Q: The target is a Streptomyces helix-turn-helix domain-containing protein: MAIASLSPAGPVDDLVTIDEALAFLDQSGHGVSKTTLNRWIARHHIAVTRRGRKNRVSMSDLLIAQRDEMDRMTAG

The starting binder is an antibody Fv: VH: DVKLQESGGGLVQPGGSLKLSCAASGFTVNDYDMSWVRQTPEKRLEWVAYIRSGSTVTYYPDTVKGRFTISRDNAKNTLYLQMNSLKEDTAMYYCARSIDEGRRYIFMAVWGAGTTVTVSS VL: DIQMTQSPSSLSASLGGKVTITCKASQDVFKLLAWYQHKPGKGPRLLIHYGSTLQPGIPSRFSGSGSGRDYSFSISNLEPEDIATYYCLQDVFSQTFGGGTKLEIK

Predicted complex (target, then binder):
């Protein structure tokens, strides 16, 4: 009988700095201004984690928010 | 309890139209993000339509954009897929509901058993 | 759009054994990745979402892991009911399924 592992691997967290998030969005063809990104963080209540001297947010939370924000821009 | 039932599949000629229905029970369709996903004869799964909870916002992949229209009838608690100009669209069509009410999770947690569409000359 | 490469396309394994299926994305998907089980005559069944979060009601012998572009899905202690085709799904800017893995048990 094999020993089952139920623990998910402890993946690297998806926290990114604001500049890293901006770079990823820009490289993916979905670039926005820092002002716009900070507005998304506030509107969607995305948790901000300070690590070192920089604020960080979950990239997956940002991507989910970006999806809703694109809906607002394309709502017809 | 929570259930989705697709209907309206059948045999249709190229260039034809067909409207699929998805009756929901145990939850309110308007409260969830809803999708249509198809499985091709090659056993590939392809998303083909999405509608946002509580709104008219819809999305489609390029393969069906302009030909397919997702909609819902809140009074009947039913989701629809209008398919026009049919061509390489033979597949089993599933309707699907998101994981949670009001959340922007697009992972589909509740699925119907599907309805078959065959496009044949 | 993000391409998903799922491997292997098919595999056979013994009851009580363990199998692992992988999906590789063409770019980082930040754990916006799910795993589905599909049996003929039924709709797909969500097993795992957000890379590793087990859906309620799914047995703990199913697991998912990974980050970035590289994701793995495993079934331990294989049972006859696990005969199915398995798919990954990524959902960063659009929805793309992997090509599927057909699992047979000998």

How does it sit?

A: Take H: and L: as the binder's heavy and light chains, each numbered sequentially; unprefixed residues are the target's. L:Phe30, L:Leu32, L:Val92 and L:Phe93 cover a largely hydrophobic helical surface around Phe24 and Leu63. L:Asp91 pairs with Arg67, H:Arg52 with Asp68 and Asp71, and H:Arg104 with Asp68.

All structures and outcomes here come from computation, not from an assay. Each candidate is built on the best design so far, the reference, and its mutations carry forward only if it does better.

Q: Does L:Gly51 to Leu gain or lose affinity?

A: It gains predicted affinity and becomes the reference. Glycine has no stable contact, whereas leucine reaches from CDR-L2 to Val12, plausibly extending the hydrophobic interface. L:Lys31 also picks up Asp14 and Ser60.

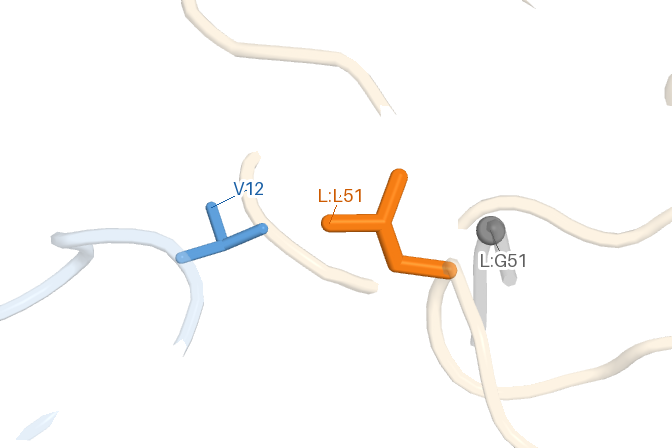
L:Gly51 to Leu beside Val12, with the old side chain gray, the new orange and the target blue. Dashes in these pictures mark polar contacts in a single prediction; some don't hold up in repeat predictions, and the text doesn't count them.

Q: Do H:Ser55 to Asp and L:Leu32 to Glu give better affinity than the reference?

A: No, far poorer predicted affinity, with no reliable pose. H:Ser55 has no contact to lose, but L:Leu32 lies against Ser60, Leu63 and Ile64, where a carboxylate probably fits badly.

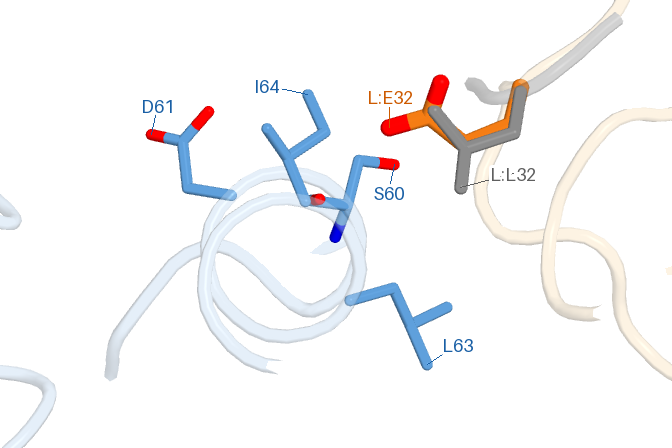
L:Leu32 to Glu, overlaid on the earlier pose, near Ser60, Asp61, Leu63 and Ile64.

Q: If we make L:Gln27 to Asn and L:Val92 to Phe, do we lose affinity?

A: Yes, predicted affinity falls sharply, and the pose becomes uncertain. L:Gln27 only grazes the target, while L:Val92 nestles against Phe24 and Leu63, perhaps leaving no room for a ring.

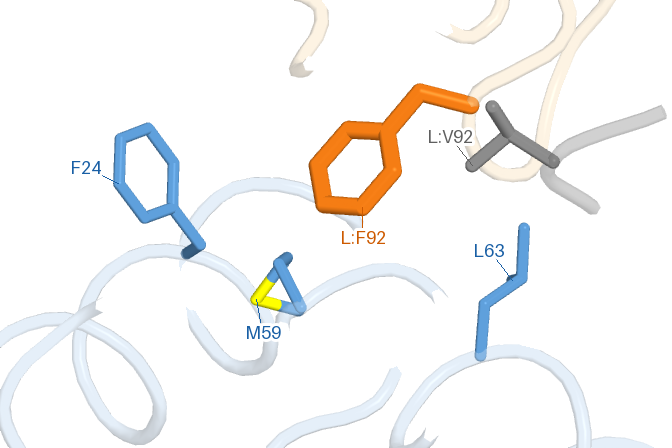
L:Val92 to Phe near Phe24, Met59 and Leu63.

Q: Tell me whether H:Ala109 to Gly, L:Leu33 to Phe and L:Leu51 to Gly gain or lose affinity.

A: They lose predicted affinity. The first two positions stay off the target. The Val12 contact disappears, along with L:Lys31's contacts and L:Tyr50's hydrogen bond to Asp61, consistent with undoing the earlier gain.

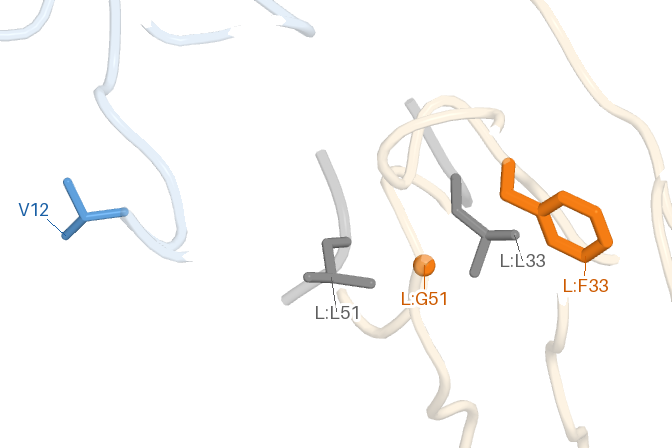
L:Leu51 to Gly and L:Leu33 to Phe, with Val12.

Q: Do H:Tyr59 to Ser and H:Ser98 to Ala improve on the reference?

A: Yes, modelled affinity is better, and both carry forward. The tyrosine's hydrogen bond to Asp71 goes, and neither new residue holds the target. Elsewhere H:Ile106 meets Arg67 and L:Phe93 meets Gln66, but the contacts offer no clear explanation.

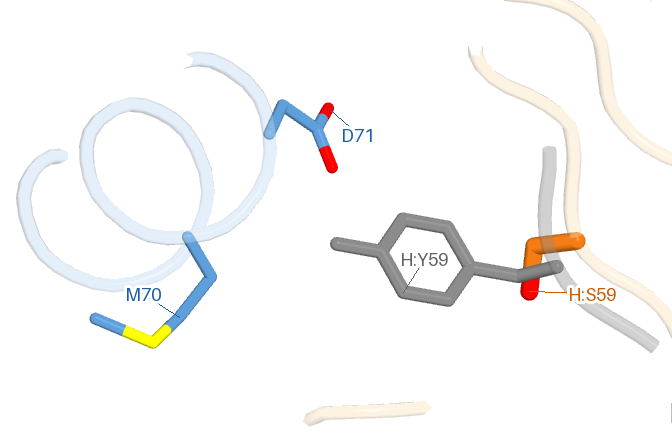
H:Tyr59 to Ser near Met70 and Asp71.

Q: If we make H:Ser59 to Tyr, H:Ile106 to Arg and L:Asp28 to Ser, do we lose affinity?

A: No, we are predicted to gain it, making this the reference. Where aspartate only brushes Phe24, L:Ser28 hydrogen-bonds to the backbone of Ala9, Gly10 and Pro11, a role suited to a small hydroxyl side chain. H:Tyr59 recovers Asp71, and H:Arg106 keeps the packing against Arg67 despite their like charges. No single mutation can take the credit.

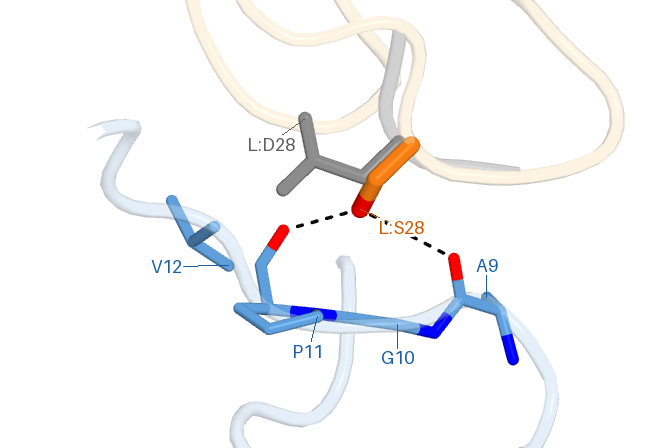
L:Asp28 to Ser beside Ala9 through Val12, with the old binder overlaid on the new pose.

Q: Do H:Tyr59 to Ser, H:Arg103 to Phe and H:Arg106 to Ser gain or lose affinity?

A: They lose computed affinity. The Asp71 bond and H:Arg103's faint contact with Asp68 vanish, while H:Ser106 trades packing for a hydrogen bond to Arg67. Removing two positive charges near an acidic surface may contribute.

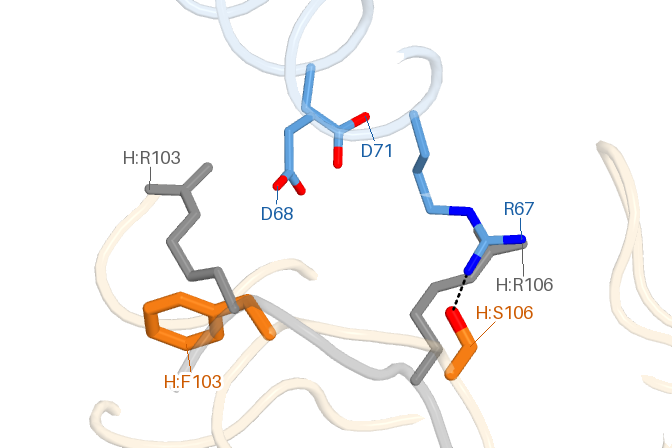
H:Arg106 to Ser and H:Arg103 to Phe near Arg67, Asp68 and Asp71.

Q: Do L:Phe30 to Trp and L:Leu32 to Gln give better affinity?

A: No, far poorer predicted affinity. Tryptophan keeps most of phenylalanine's partners, exchanging Pro11 for Val16, but glutamine scarcely reaches Ser60, Leu63 and Ile64. Lost leucine packing would fit the glutamate result too, though the bulkier ring may share the blame.

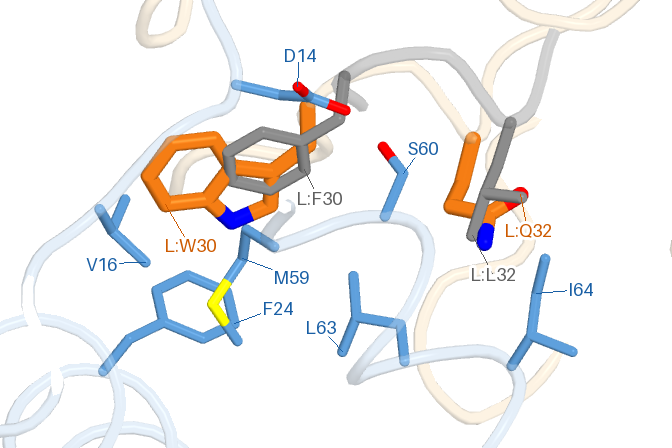
L:Phe30 to Trp and L:Leu32 to Gln near Val16, Phe24, Leu63 and Ile64.

Q: With H:Asp33 to Gln and L:Phe30 to Val, do we lose affinity?

A: Yes, expected affinity falls. The heavy-chain position has no lasting contact either way. L:Phe30 spans Pro11, Asp14, Phe24, Met59 and Leu63, whereas valine reaches only Met59 and Ser60, suggesting that size matters alongside hydrophobicity.

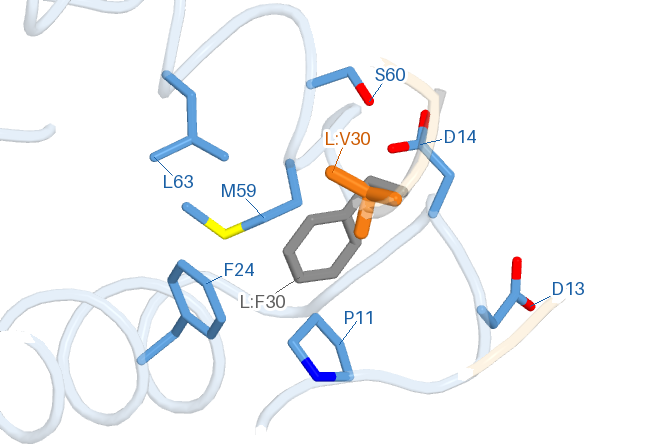
L:Phe30 to Val near Phe24, Met59, Ser60 and Leu63.

Q: Tell me whether H:Tyr50 to Met, H:Arg52 to Leu and H:Arg104 to Gln gain or lose affinity.

A: Neither; predicted affinity is about unchanged. H:Met50, like the tyrosine, stays clear. H:Arg52's salt bridges to Asp68 and Asp71 go, as does H:Arg104's, now to Asp61. H:Leu52 still touches Asp71, and a new bridge from H:Arg106 to Asp71 may compensate.

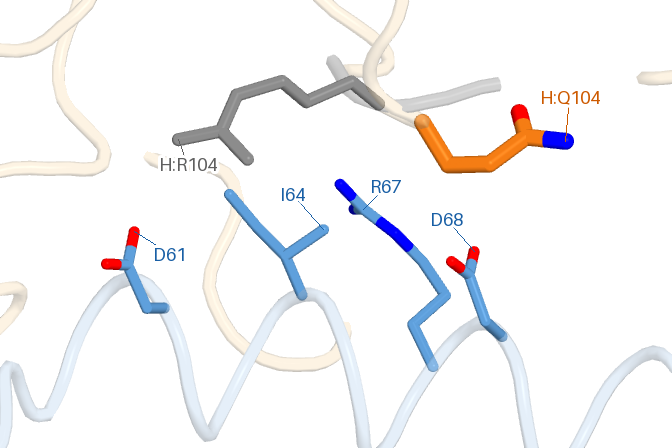
H:Arg104 to Gln near Asp61, Ile64, Arg67 and Asp68.

Q: Do L:Phe30 to Asn and L:Asp91 to Ser beat the reference?

A: No, modelled affinity is much poorer. L:Ser91 grazes Arg67 just as the aspartate does, but asparagine retains only Met59, and L:Leu32 slips off Ser60 and Ile64. A small polar residue seems unable to cover this hydrophobic patch.

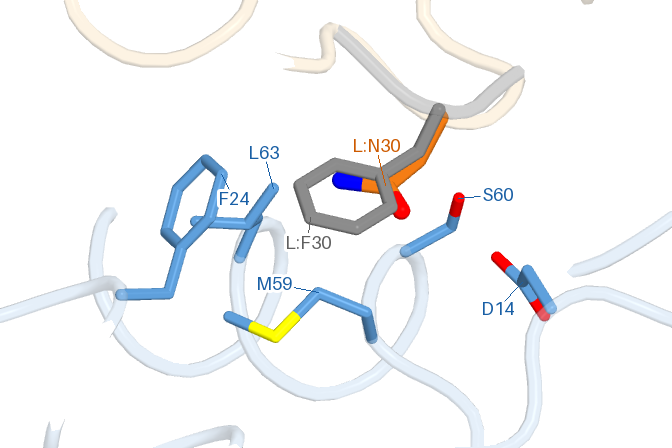
L:Phe30 to Asn near Phe24, Met59 and Leu63, with the old binder overlaid on the new pose.

Q: If we make L:Phe93 to Met, do we lose affinity?

A: Yes, predicted affinity falls. The CDR-L3 ring rests on Phe24, Ser28, His30 and Leu63. Methionine only skims them, and L:Val92 loses Leu63. A flexible chain apparently cannot replace the broad, flat ring.

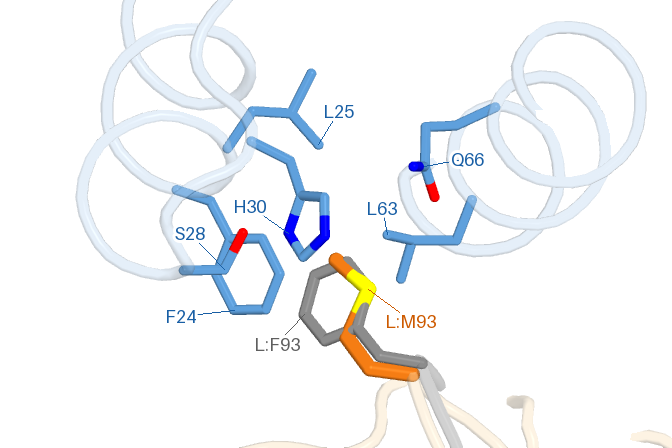
L:Phe93 to Met near Phe24, Ser28, His30 and Leu63.

Q: Does H:Arg104 to Thr gain or lose affinity?

A: Neither; computed affinity stays about level. This CDR-H3 position gives up its Asp61 salt bridge but keeps its backbone hydrogen bond to Arg67. Threonine adds packing on Arg67 and a hydrogen bond to Asp68, seemingly an even trade.

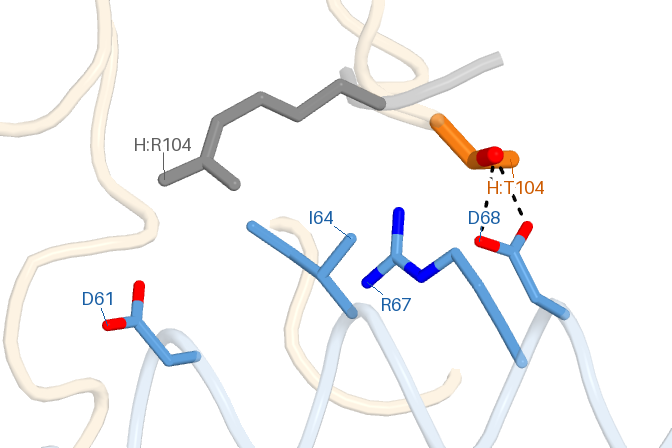
H:Arg104 to Thr near Asp61, Arg67 and Asp68.

Q: Does H:Tyr105 to Leu give better affinity than the reference?

A: No, about equal predicted affinity. Both side chains lie against Ile64, so this hydrophobic contact appears not to need a ring.

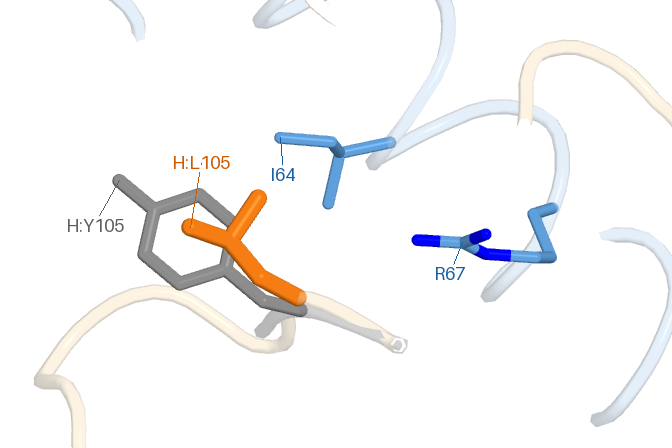
H:Tyr105 to Leu near Ile64 and Arg67.

Q: With L:Gln27 to Glu, L:Ser28 to Asp and L:Tyr50 to Ser, do we lose affinity?

A: Yes, predicted affinity falls, and the pose shifts. L:Gln27's contact with Ala9 and L:Ser28's bonds to the target backbone disappear. L:Ser50 also lacks the tyrosine's reach to Ser60 and Asp61. Any of these losses could matter.

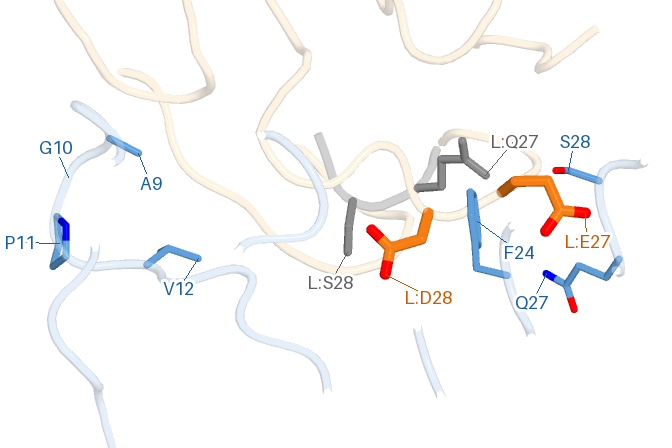
L:Ser28 to Asp and L:Gln27 to Glu near the target's Ala9 through Val12, Phe24 and Gln27.

Q: Tell me whether L:Lys31 to Gln with L:Phe93 to His gains or loses affinity.

A: It loses modelled affinity, in a shifted pose. Glutamine gives up lysine's hold on Asp14 and Ser60. Histidine keeps His30 and hydrogen-bonds to Ser28 but leaves Phe24 and Leu63, perhaps being too polar for them.

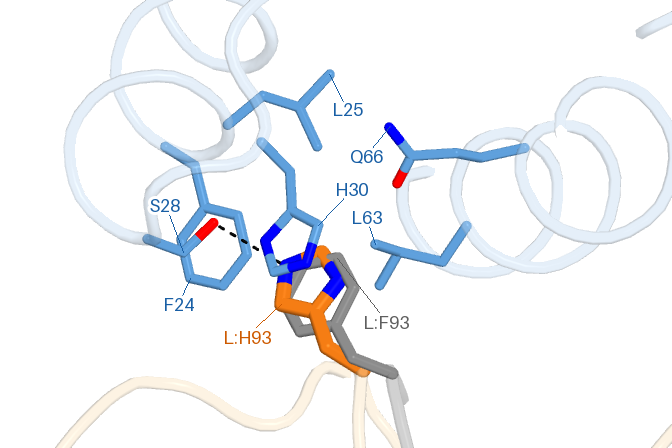
L:Phe93 to His near Phe24, Ser28, His30 and Leu63.

Q: Do L:Ser28 to Asp and L:Phe93 to Tyr improve affinity?

A: No, predicted affinity is poorer, and the pose moves. Aspartate again forfeits the bonds to Ala9 through Pro11, while tyrosine gains a hydrogen bond to Gln66 but loses Phe24. Their effects cannot be separated.

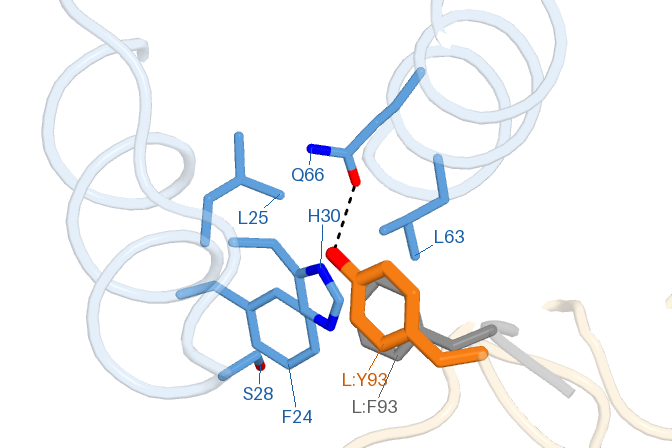
L:Phe93 to Tyr near Phe24, Leu63 and Gln66.

Q: If we combine H:Arg104 to Thr and H:Tyr105 to Leu, do we lose affinity?

A: No, we gain predicted affinity, and both are kept. H:Thr104 exchanges Asp61 for Asp68 and packs against Arg67, while H:Leu105 retains Ile64. Hydrogen bonds form from L:Gln27 to Ser28 and from L:Val92 to Arg67, though L:Tyr50 loses Asp61. Each mutation alone brings one of those light-chain bonds, so having both may explain the gain.

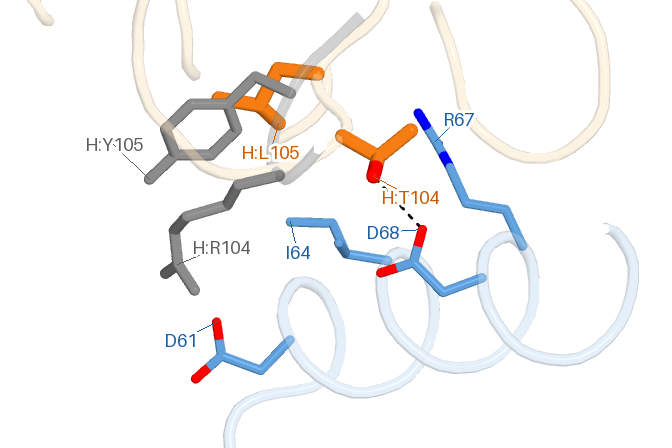
H:Arg104 to Thr and H:Tyr105 to Leu near Asp61, Ile64, Arg67 and Asp68.

Q: Which design is best overall?

A: That candidate, predicted to bind far better than the start: VH: DVKLQESGGGLVQPGGSLKLSCAASGFTVNDYDMSWVRQTPEKRLEWVAYIRSGSTVTYYPDTVKGRFTISRDNAKNTLYLQMNSLKEDTAMYYCARAIDEGRTLRFMAVWGAGTTVTVSS VL: DIQMTQSPSSLSASLGGKVTITCKASQSVFKLLAWYQHKPGKGPRLLIHYLSTLQPGIPSRFSGSGSGRDYSFSISNLEPEDIATYYCLQDVFSQTFGGGTKLEIK

It carries L:Asp28 to Ser, L:Gly51 to Leu, H:Ser98 to Ala, H:Arg104 to Thr, H:Tyr105 to Leu and H:Ile106 to Arg.

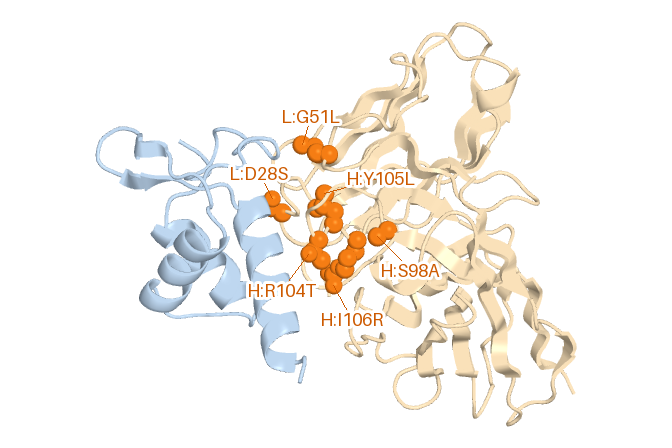
The final complex, target pale blue and binder pale orange, with side chains changed from the start as orange spheres.

Q: What does this target want from a binder?

A: The predictions favor closely fitted hydrophobic side chains over Phe24, Met59, Leu63 and Ile64: the rings of L:Phe30 and L:Phe93, with aliphatic L:Leu32 and L:Val92. Candidates that shrink, enlarge or add polarity to these all fare worse, though most carry other mutations too.

At the rim, they favor hydrophobic L:Leu51 over glycine and small, neutral L:Ser28 over aspartate, although neither holds a steady contact in the final model. Along Arg67, Asp68 and Asp71, they favor polar partners such as L:Asp91, H:Arg52 and H:Thr104, the last paired with H:Leu105. Some heavy-chain salt bridges there appear exchangeable, so that is the safer region to vary while leaving the light chain's hydrophobic core intact.